User: The target is a DUF6630 domain-containing protein from an unclassified Duganella. Its site mixes acidic side chains with exposed hydrophobic ones. How does a 66-residue minibinder accommodate both?

Target: MFRRLINFLARVPEQEVVIEEHYVPENTVDLAALEAFARLVTRHLGPDESERLTRRALTHADDILAAFEGDQDDDDGQREDSWLVIQIDWKAYDEIQWQADLMLATRAVEQRWVWDMPEEMHQRSAMHALKSLARWLDARGLALLHIDSGGDDYHALIVAQDDAAEALRLGVAADIAIQSHADFLIAQQD

Starting binder: RRRRRRRLRRVLARYRLIKDRLYAFVDANSDSDDEAERRRLRRLAFYIFRYLNRQRRRRLRLLRRR

A model of the two together, with the target as the first chain:
Amino acid sequence: MFRRLINFLARVPEQEVVIEEHYVPENTVDLAALEAFARLVTRHLGPDESERLTRRALTHADDILAAFEGDQDDDDGQREDSWLVIQIDWKAYDEIQWQADLMLATRAVEQRWVWDMPEEMHQRSAMHALKSLARWLDARGLALLHIDSGGDDYHALIVAQDDAAEALRLGVAADIAIQSHADFLIAQQD
Amino acid sequence: RRRRRRRLRRVLARYRLIKDRLYAFVDANSDSDDEAERRRLRRLAFYIFRYLNRQRRRRLRLLRRR
Repeated sequence: MFRRLINFLARVPEQEVVIEEHYVPENTVDLAALEAFARLVTRHLGPDESERLTRRALTHADDILAAFEGDQDDDDGQREDSWLVIQIDWKAYDEIQWQADLMLATRAVEQRWVWDMPEEMHQRSAMHALKSLARWLDARGLALLHIDSGGDDYHALIVAQDDAAEALRLGVAADIAIQSHADFLIAQQD
Repeated sequence: RRRRRRRLRRVLARYRLIKDRLYAFVDANSDSDDEAERRRLRRLAFYIFRYLNRQRRRRLRLLRRR
């Protein structure tokens, strides 16, 4: 049912757009860097889950977000007890709290981040929520890193501050469009 | 280069249109007295957006590599 609805919505107006060509993968990604990146950002999840998600990264070398977040076809990405990546569309700011709750549970953080949502409706945004989360994490030795999807959606990981520079270096070496929170903010200003 | 940018914009616009339809559906049903039903609709939209965003990324990658 759910997949049939998605497939129907995704195929509406497909007659005009047949730009999806048969793709023969040319895997030019530095797989050693990709493996090291995946192990680094998942190691807090424990060795079994870290290995599972690292193998997914290697089999999805051109789309780390599919590797970690999963998709409806195989749905073998992140799990509720091992949530790794926030994903929110720019209008869907109210979906950040439950994802942050799941992510922080994997890091043994006792305190709960509660988004200090503005009272004014027009001030509520995914960006406001991400900034609030980043400040809260920074006070606790953690950091947000952001992955640019090329679209109007946000994707963010939590790392230890001590791991942030290495995660960025490895991610860039693996052709992942990853940014520090500071660089993400600059990019959002145009 | 101009032709590729126009195709990319068209792909983005198509997925934005589908998402706008979903947001309109969720908004139309957000006045429900049933909080659990509102939460179910938002979570349904979340999974649909995950799927649509994955499909968009696949199509954009193919356009960049040709």

Advisor: Its two helices offer basic side chains to the carboxylates, and aromatic and aliphatic ones to the nonpolar surfaces. All structures and changes in binding here are computed predictions, not measurements. Each trial is compared with the parent sequence, the best design so far.

User: Is predicted binding up, down or flat after R56F?

Advisor: Down. In helix 2, binder Arg56 hydrogen-bonds to target Ser149 and forms a salt bridge with Asp153. Phenylalanine rests against target Gly150 and Gly151 instead, which probably cannot repay the lost polar bonds. Arginine stays.

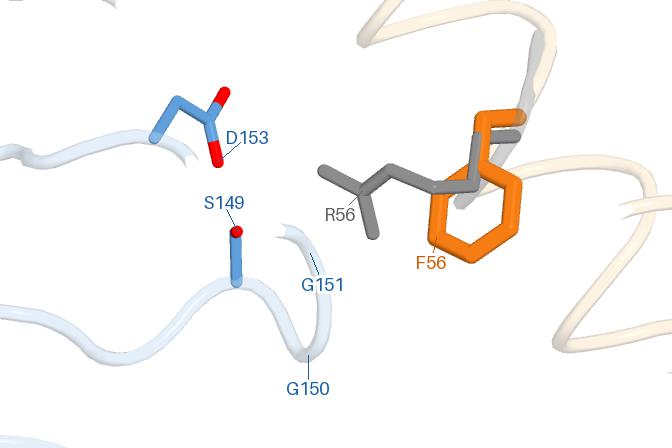
R56F beside target Ser149, Gly150, Gly151 and Asp153, with the old side chain gray, the new one orange and target residues blue. Throughout, dashed lines are the polar contacts of just the one model drawn; the discussion ignores those that don't recur across predictions.

User: Is R61L predicted to improve on the parent sequence?

Advisor: No, it is roughly equal and is not kept. Binder Arg61, in helix 2, pairs with target Asp62 and Asp63, while leucine only packs against Asp62. Those salt bridges may be dispensable, or offset by new packing from helix 1.

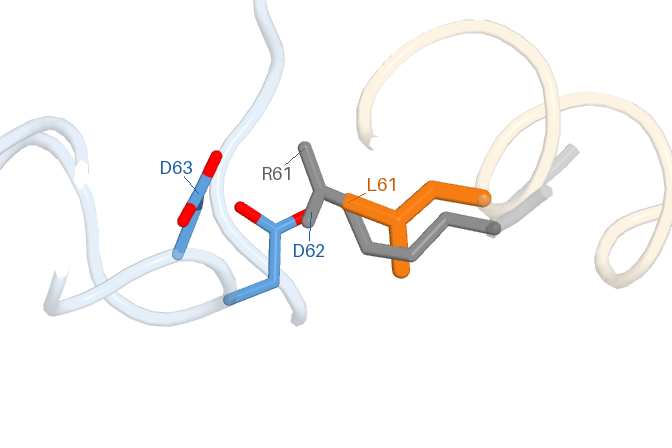
R61L with target Asp62 and Asp63.

User: Does L44I with L62E compromise recognition of the target?

Advisor: No, predicted recognition is essentially unaffected. In helix 2, isoleucine at 44 preserves the hydrophobic contact with target Phe2. Glutamate at 62 gives up leucine's packing against target Tyr23 and just grazes Ile19. Neither mutation is carried forward.

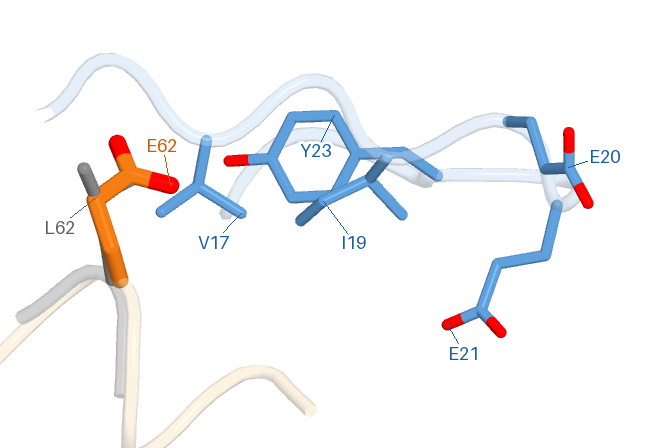
L62E near target Ile19, Glu20, Glu21 and Tyr23.

User: Report the expected outcome of I18R with L63I.

Advisor: Likely improved, and this becomes the parent sequence. In helix 1, binder Ile18 lies against target Leu9 and Ala10. Arginine contacts Ala10 and Val12 and adds a hydrogen bond to the Ala10 backbone. Position 63, in helix 2, has no lasting contact either way. The pose shifts, bringing binder Phe25 and Leu44 onto target Leu5, and binder Phe49 onto target Ile88. Arg18 is the more plausible contributor, but the mutations are not separated.

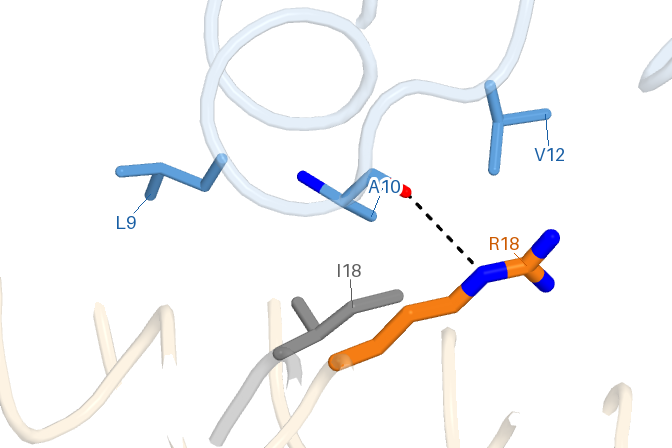
I18R with target Leu9, Ala10 and Val12.

User: Explain briefly how K19M with R57L changes binding.

Advisor: It erodes predicted binding severely and is dropped. Binder Lys19, in helix 1, pairs with target Asp89 and Asp152, and Arg57, in helix 2, with target Asp63 and Glu69. The variant has no reliable pose. Neutral replacements probably leave those acids without partners, though either mutation could dominate.

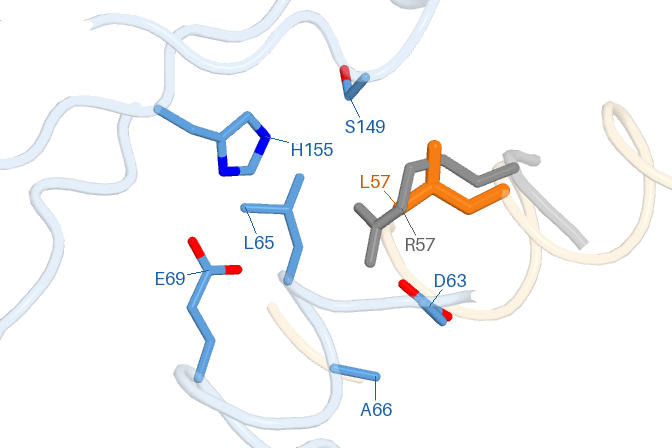
R57L among target Asp63, Leu65 and Glu69.

User: Would R18K with D20G make a stronger or weaker candidate?

Advisor: Much weaker, the prediction suggests, so neither stays. Lysine at 18 keeps contact with target Val12 but loses the hydrogen bond to Ala10. Glycine removes binder Asp20's salt bridge to target Lys91 and may also loosen helix 1. The cost cannot be divided between them.

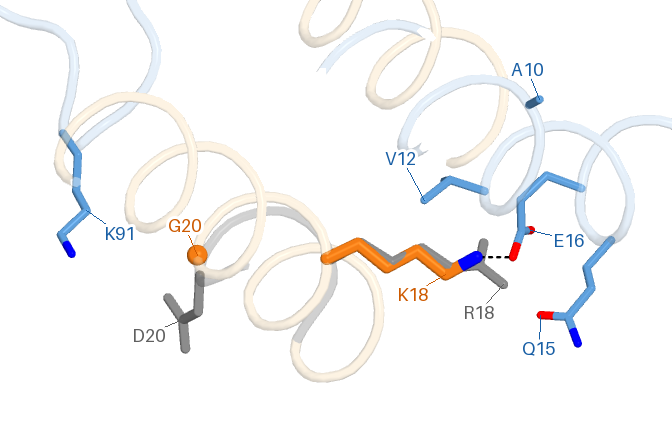
R18K and D20G with target Ala10, Val12 and Lys91.

User: Up, down or flat after R50N with R54Y?

Advisor: Sharply down in the prediction, so the parent sequence stands. Both helix 2 arginines engage target Glu69, Arg50 through its backbone and Arg54 through a salt bridge. The variant cannot be placed with confidence. Asparagine may be too short and tyrosine lacks the charge, but neither is tested alone.

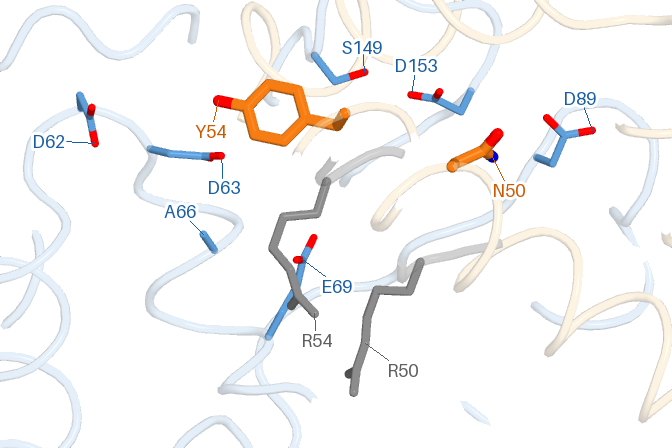
R50N and R54Y laid onto the parent sequence's pose, near target Ala66, Glu69 and Asp89.

User: Is R66A expected to be an improvement?

Advisor: No, about equal, and it is not adopted. This is the binder's last residue, in a loop, where neither arginine nor alanine holds a steady contact with the target.

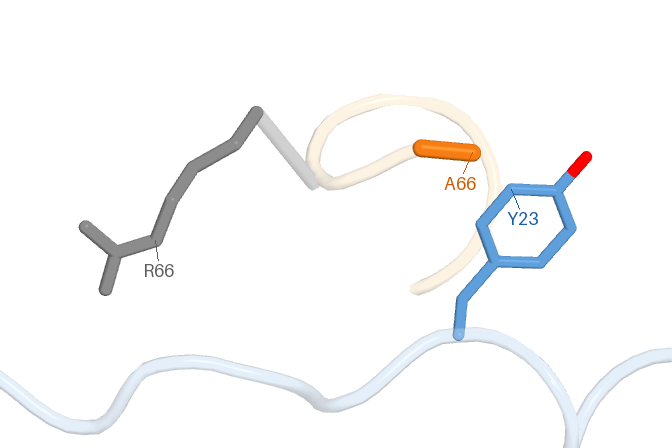
R66A with target Tyr23, the old binder laid onto the new pose.

User: Does Y51H with R65Y compromise recognition?

Advisor: No, modelled recognition is about the same. In helix 2, histidine at 51 retains tyrosine's packing against target Ile6 and adds a hydrogen bond to Asp71. Either residue at 65 only brushes the region around target Pro25. Binder Arg54 and Arg56 lose hydrogen bonds to the target backbone, so gains and losses may cancel. The parent sequence is unchanged.

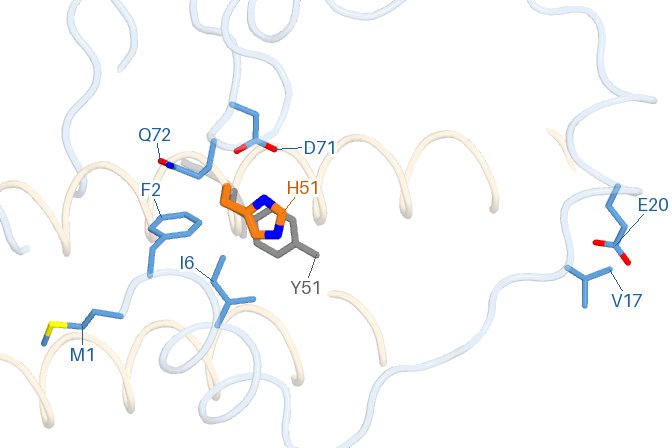
Y51H with target Phe2, Ile6 and Asp71.

User: What is the expected outcome of N53L?

Advisor: Likely impaired, by a large margin, so asparagine stays. Binder Asn53, in helix 2, hydrogen-bonds to target His155, and the leucine variant yields no trustworthy pose. Leucine cannot make that bond, which suggests this spot suits a small polar side chain.

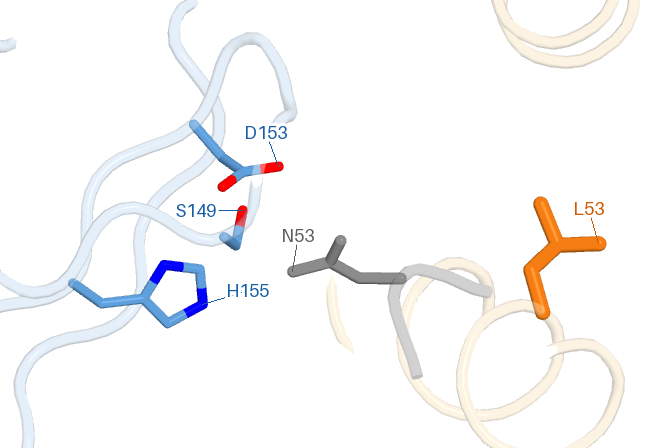
N53L laid onto the parent sequence's pose, with target Ser149, Asp153 and His155.

User: How does R16Q with R42E change binding?

Advisor: It greatly erodes computed binding and is discarded. Binder Arg16, in helix 1, hardly reaches target Asp152, while Arg42, in helix 2, forms a salt bridge with target Glu95. No dependable pose emerges. Glutamate at 42 would plausibly repel Glu95, but R16Q may contribute too.

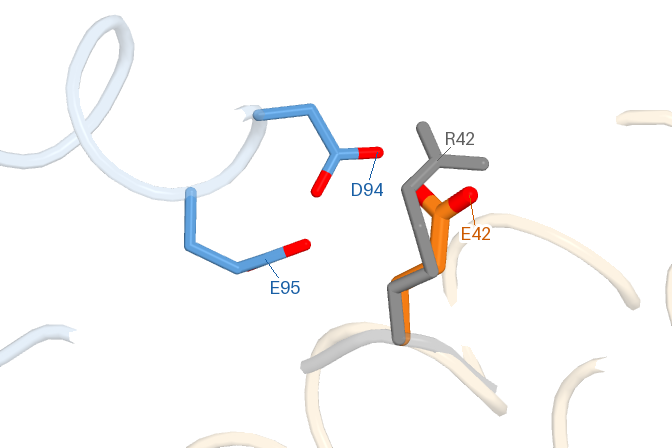
R42E laid onto the parent sequence's pose, with target Asp94 and Glu95.

User: Would R18T be a stronger or weaker candidate?

Advisor: Far weaker, by prediction, so Arg18 remains. The variant has no convincing pose. Threonine is short, favors helices poorly, and may not reach target Ala10 and Val12 as arginine does. The lost hydrogen bond is unlikely to be the whole reason, since the starting design docks with isoleucine here, using packing alone.

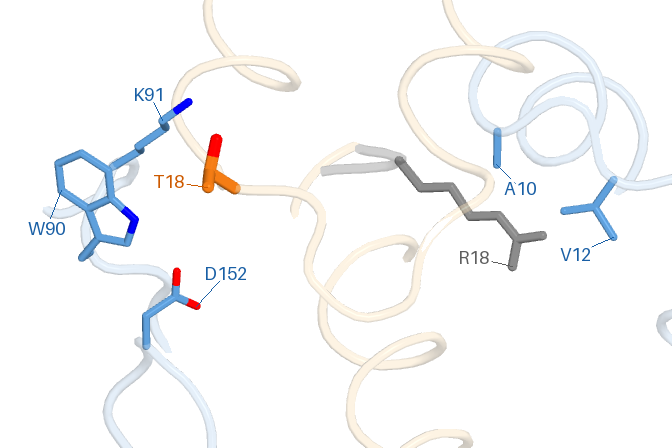
R18T laid onto the parent sequence's pose, with target Ala10 and Val12.

User: Is binding up, down or flat after F49W?

Advisor: Up, as predicted from the model, making this the new parent sequence. In helix 2, binder Phe49 lies against target Ile88, Asp89 and Asp153. Tryptophan keeps those contacts and extends to Gln87, so its larger ring probably covers the surface better. Binder Tyr23 also gains a hydrogen bond to target Asp89, and binder Arg43 a salt bridge to target Glu80, although some other contacts lapse.

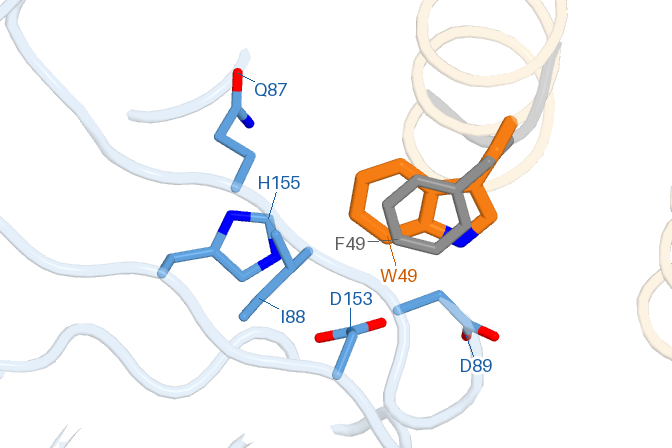
F49W with target Gln87, Ile88, Asp89 and Asp153.

User: Is I48V with Q55E predicted to improve on that?

Advisor: No, it is roughly equal, and neither helix 2 mutation is kept. Valine at 48 preserves isoleucine's contacts with target Phe2 and Leu5 and also meets Ile6, so a smaller aliphatic group seems sufficient. Position 55 makes no stable contact as glutamine or glutamate.

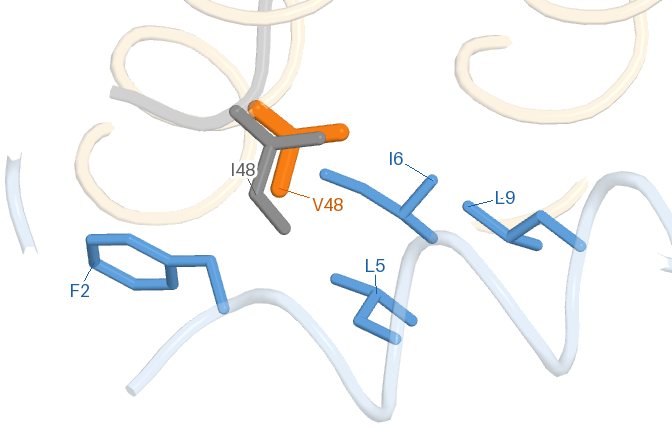
I48V with target Phe2, Leu5, Ile6 and Leu9.

User: Does R42K with L52M compromise recognition?

Advisor: Yes, predicted recognition is badly compromised, and both are rejected. In helix 2, binder Arg42 pairs with target Glu95, and binder Leu52 only skims target Leu9. The variant cannot be reliably positioned. Both changes are conservative, and lysine keeps the charge, so the contacts do not explain so large a loss.

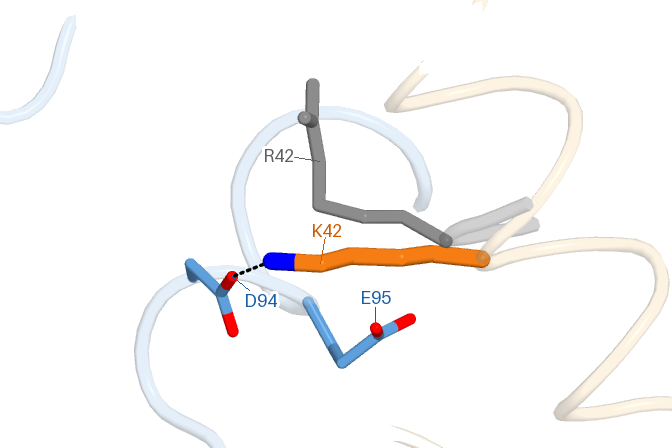
R42K with target Asp94 and Glu95.

User: Report the expected outcome of F46H with W49F.

Advisor: Likely impaired, and heavily, so the parent sequence stays. Binder Phe46, in helix 2, nestles among target Trp83, Gln87, Trp98 and Gln99, and the variant gives no credible pose. W49F undoes the earlier gain, but previous designs dock with Phe49. That points suspicion at the smaller, more polar histidine, though it is not tried alone.

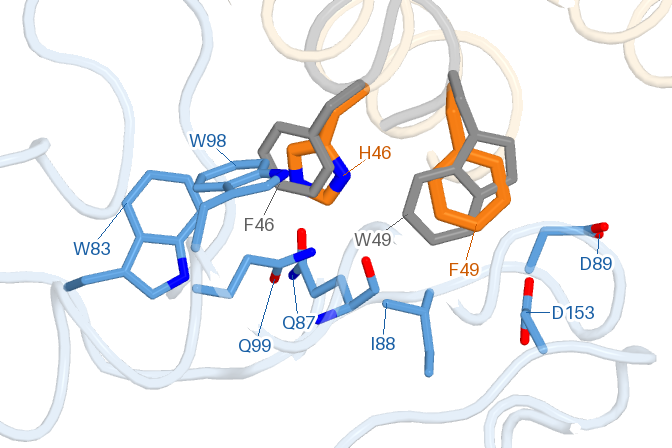
F46H and W49F with target Trp83, Gln87, Ile88 and Trp98.

User: Which design is best overall?

Advisor: The one carrying I18R, F49W and L63I, which is predicted to bind better than the start and has a confidently modelled interface.

Final binder: RRRRRRRLRRVLARYRLRKDRLYAFVDANSDSDDEAERRRLRRLAFYIWRYLNRQRRRRLRLIRRR

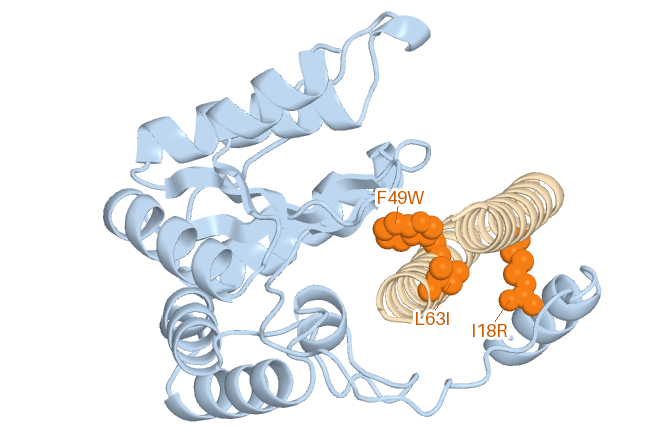
The final complex, with the target pale blue, the binder pale orange and side chains that differ from the start as orange spheres.

User: What does this target want from a binder?

Advisor: The predictions favor an aromatic center flanked by positive charges. On the binder, that means Trp49 against the target's Gln87 to Asp89 strand, probably Phe46 beside the target's tryptophans, and aliphatic residues at 44 and 48 against its N-terminal helix.

Single mutations support binder Arg56, Asn53 and Arg18, although the latter two are not among the final model's steady contacts. Paired mutations argue less directly for Lys19, Arg42, Arg50, Arg54 and Arg57 facing the target's acids. Binder positions 61, 62, 65 and 66 appear tolerant.

The predictions disfavor hydrophobic replacements at 53 and 56 and threonine at 18. They also suggest avoiding glycine at 20, histidine at 46, and stripping or reversing the positive charges around the aromatic center.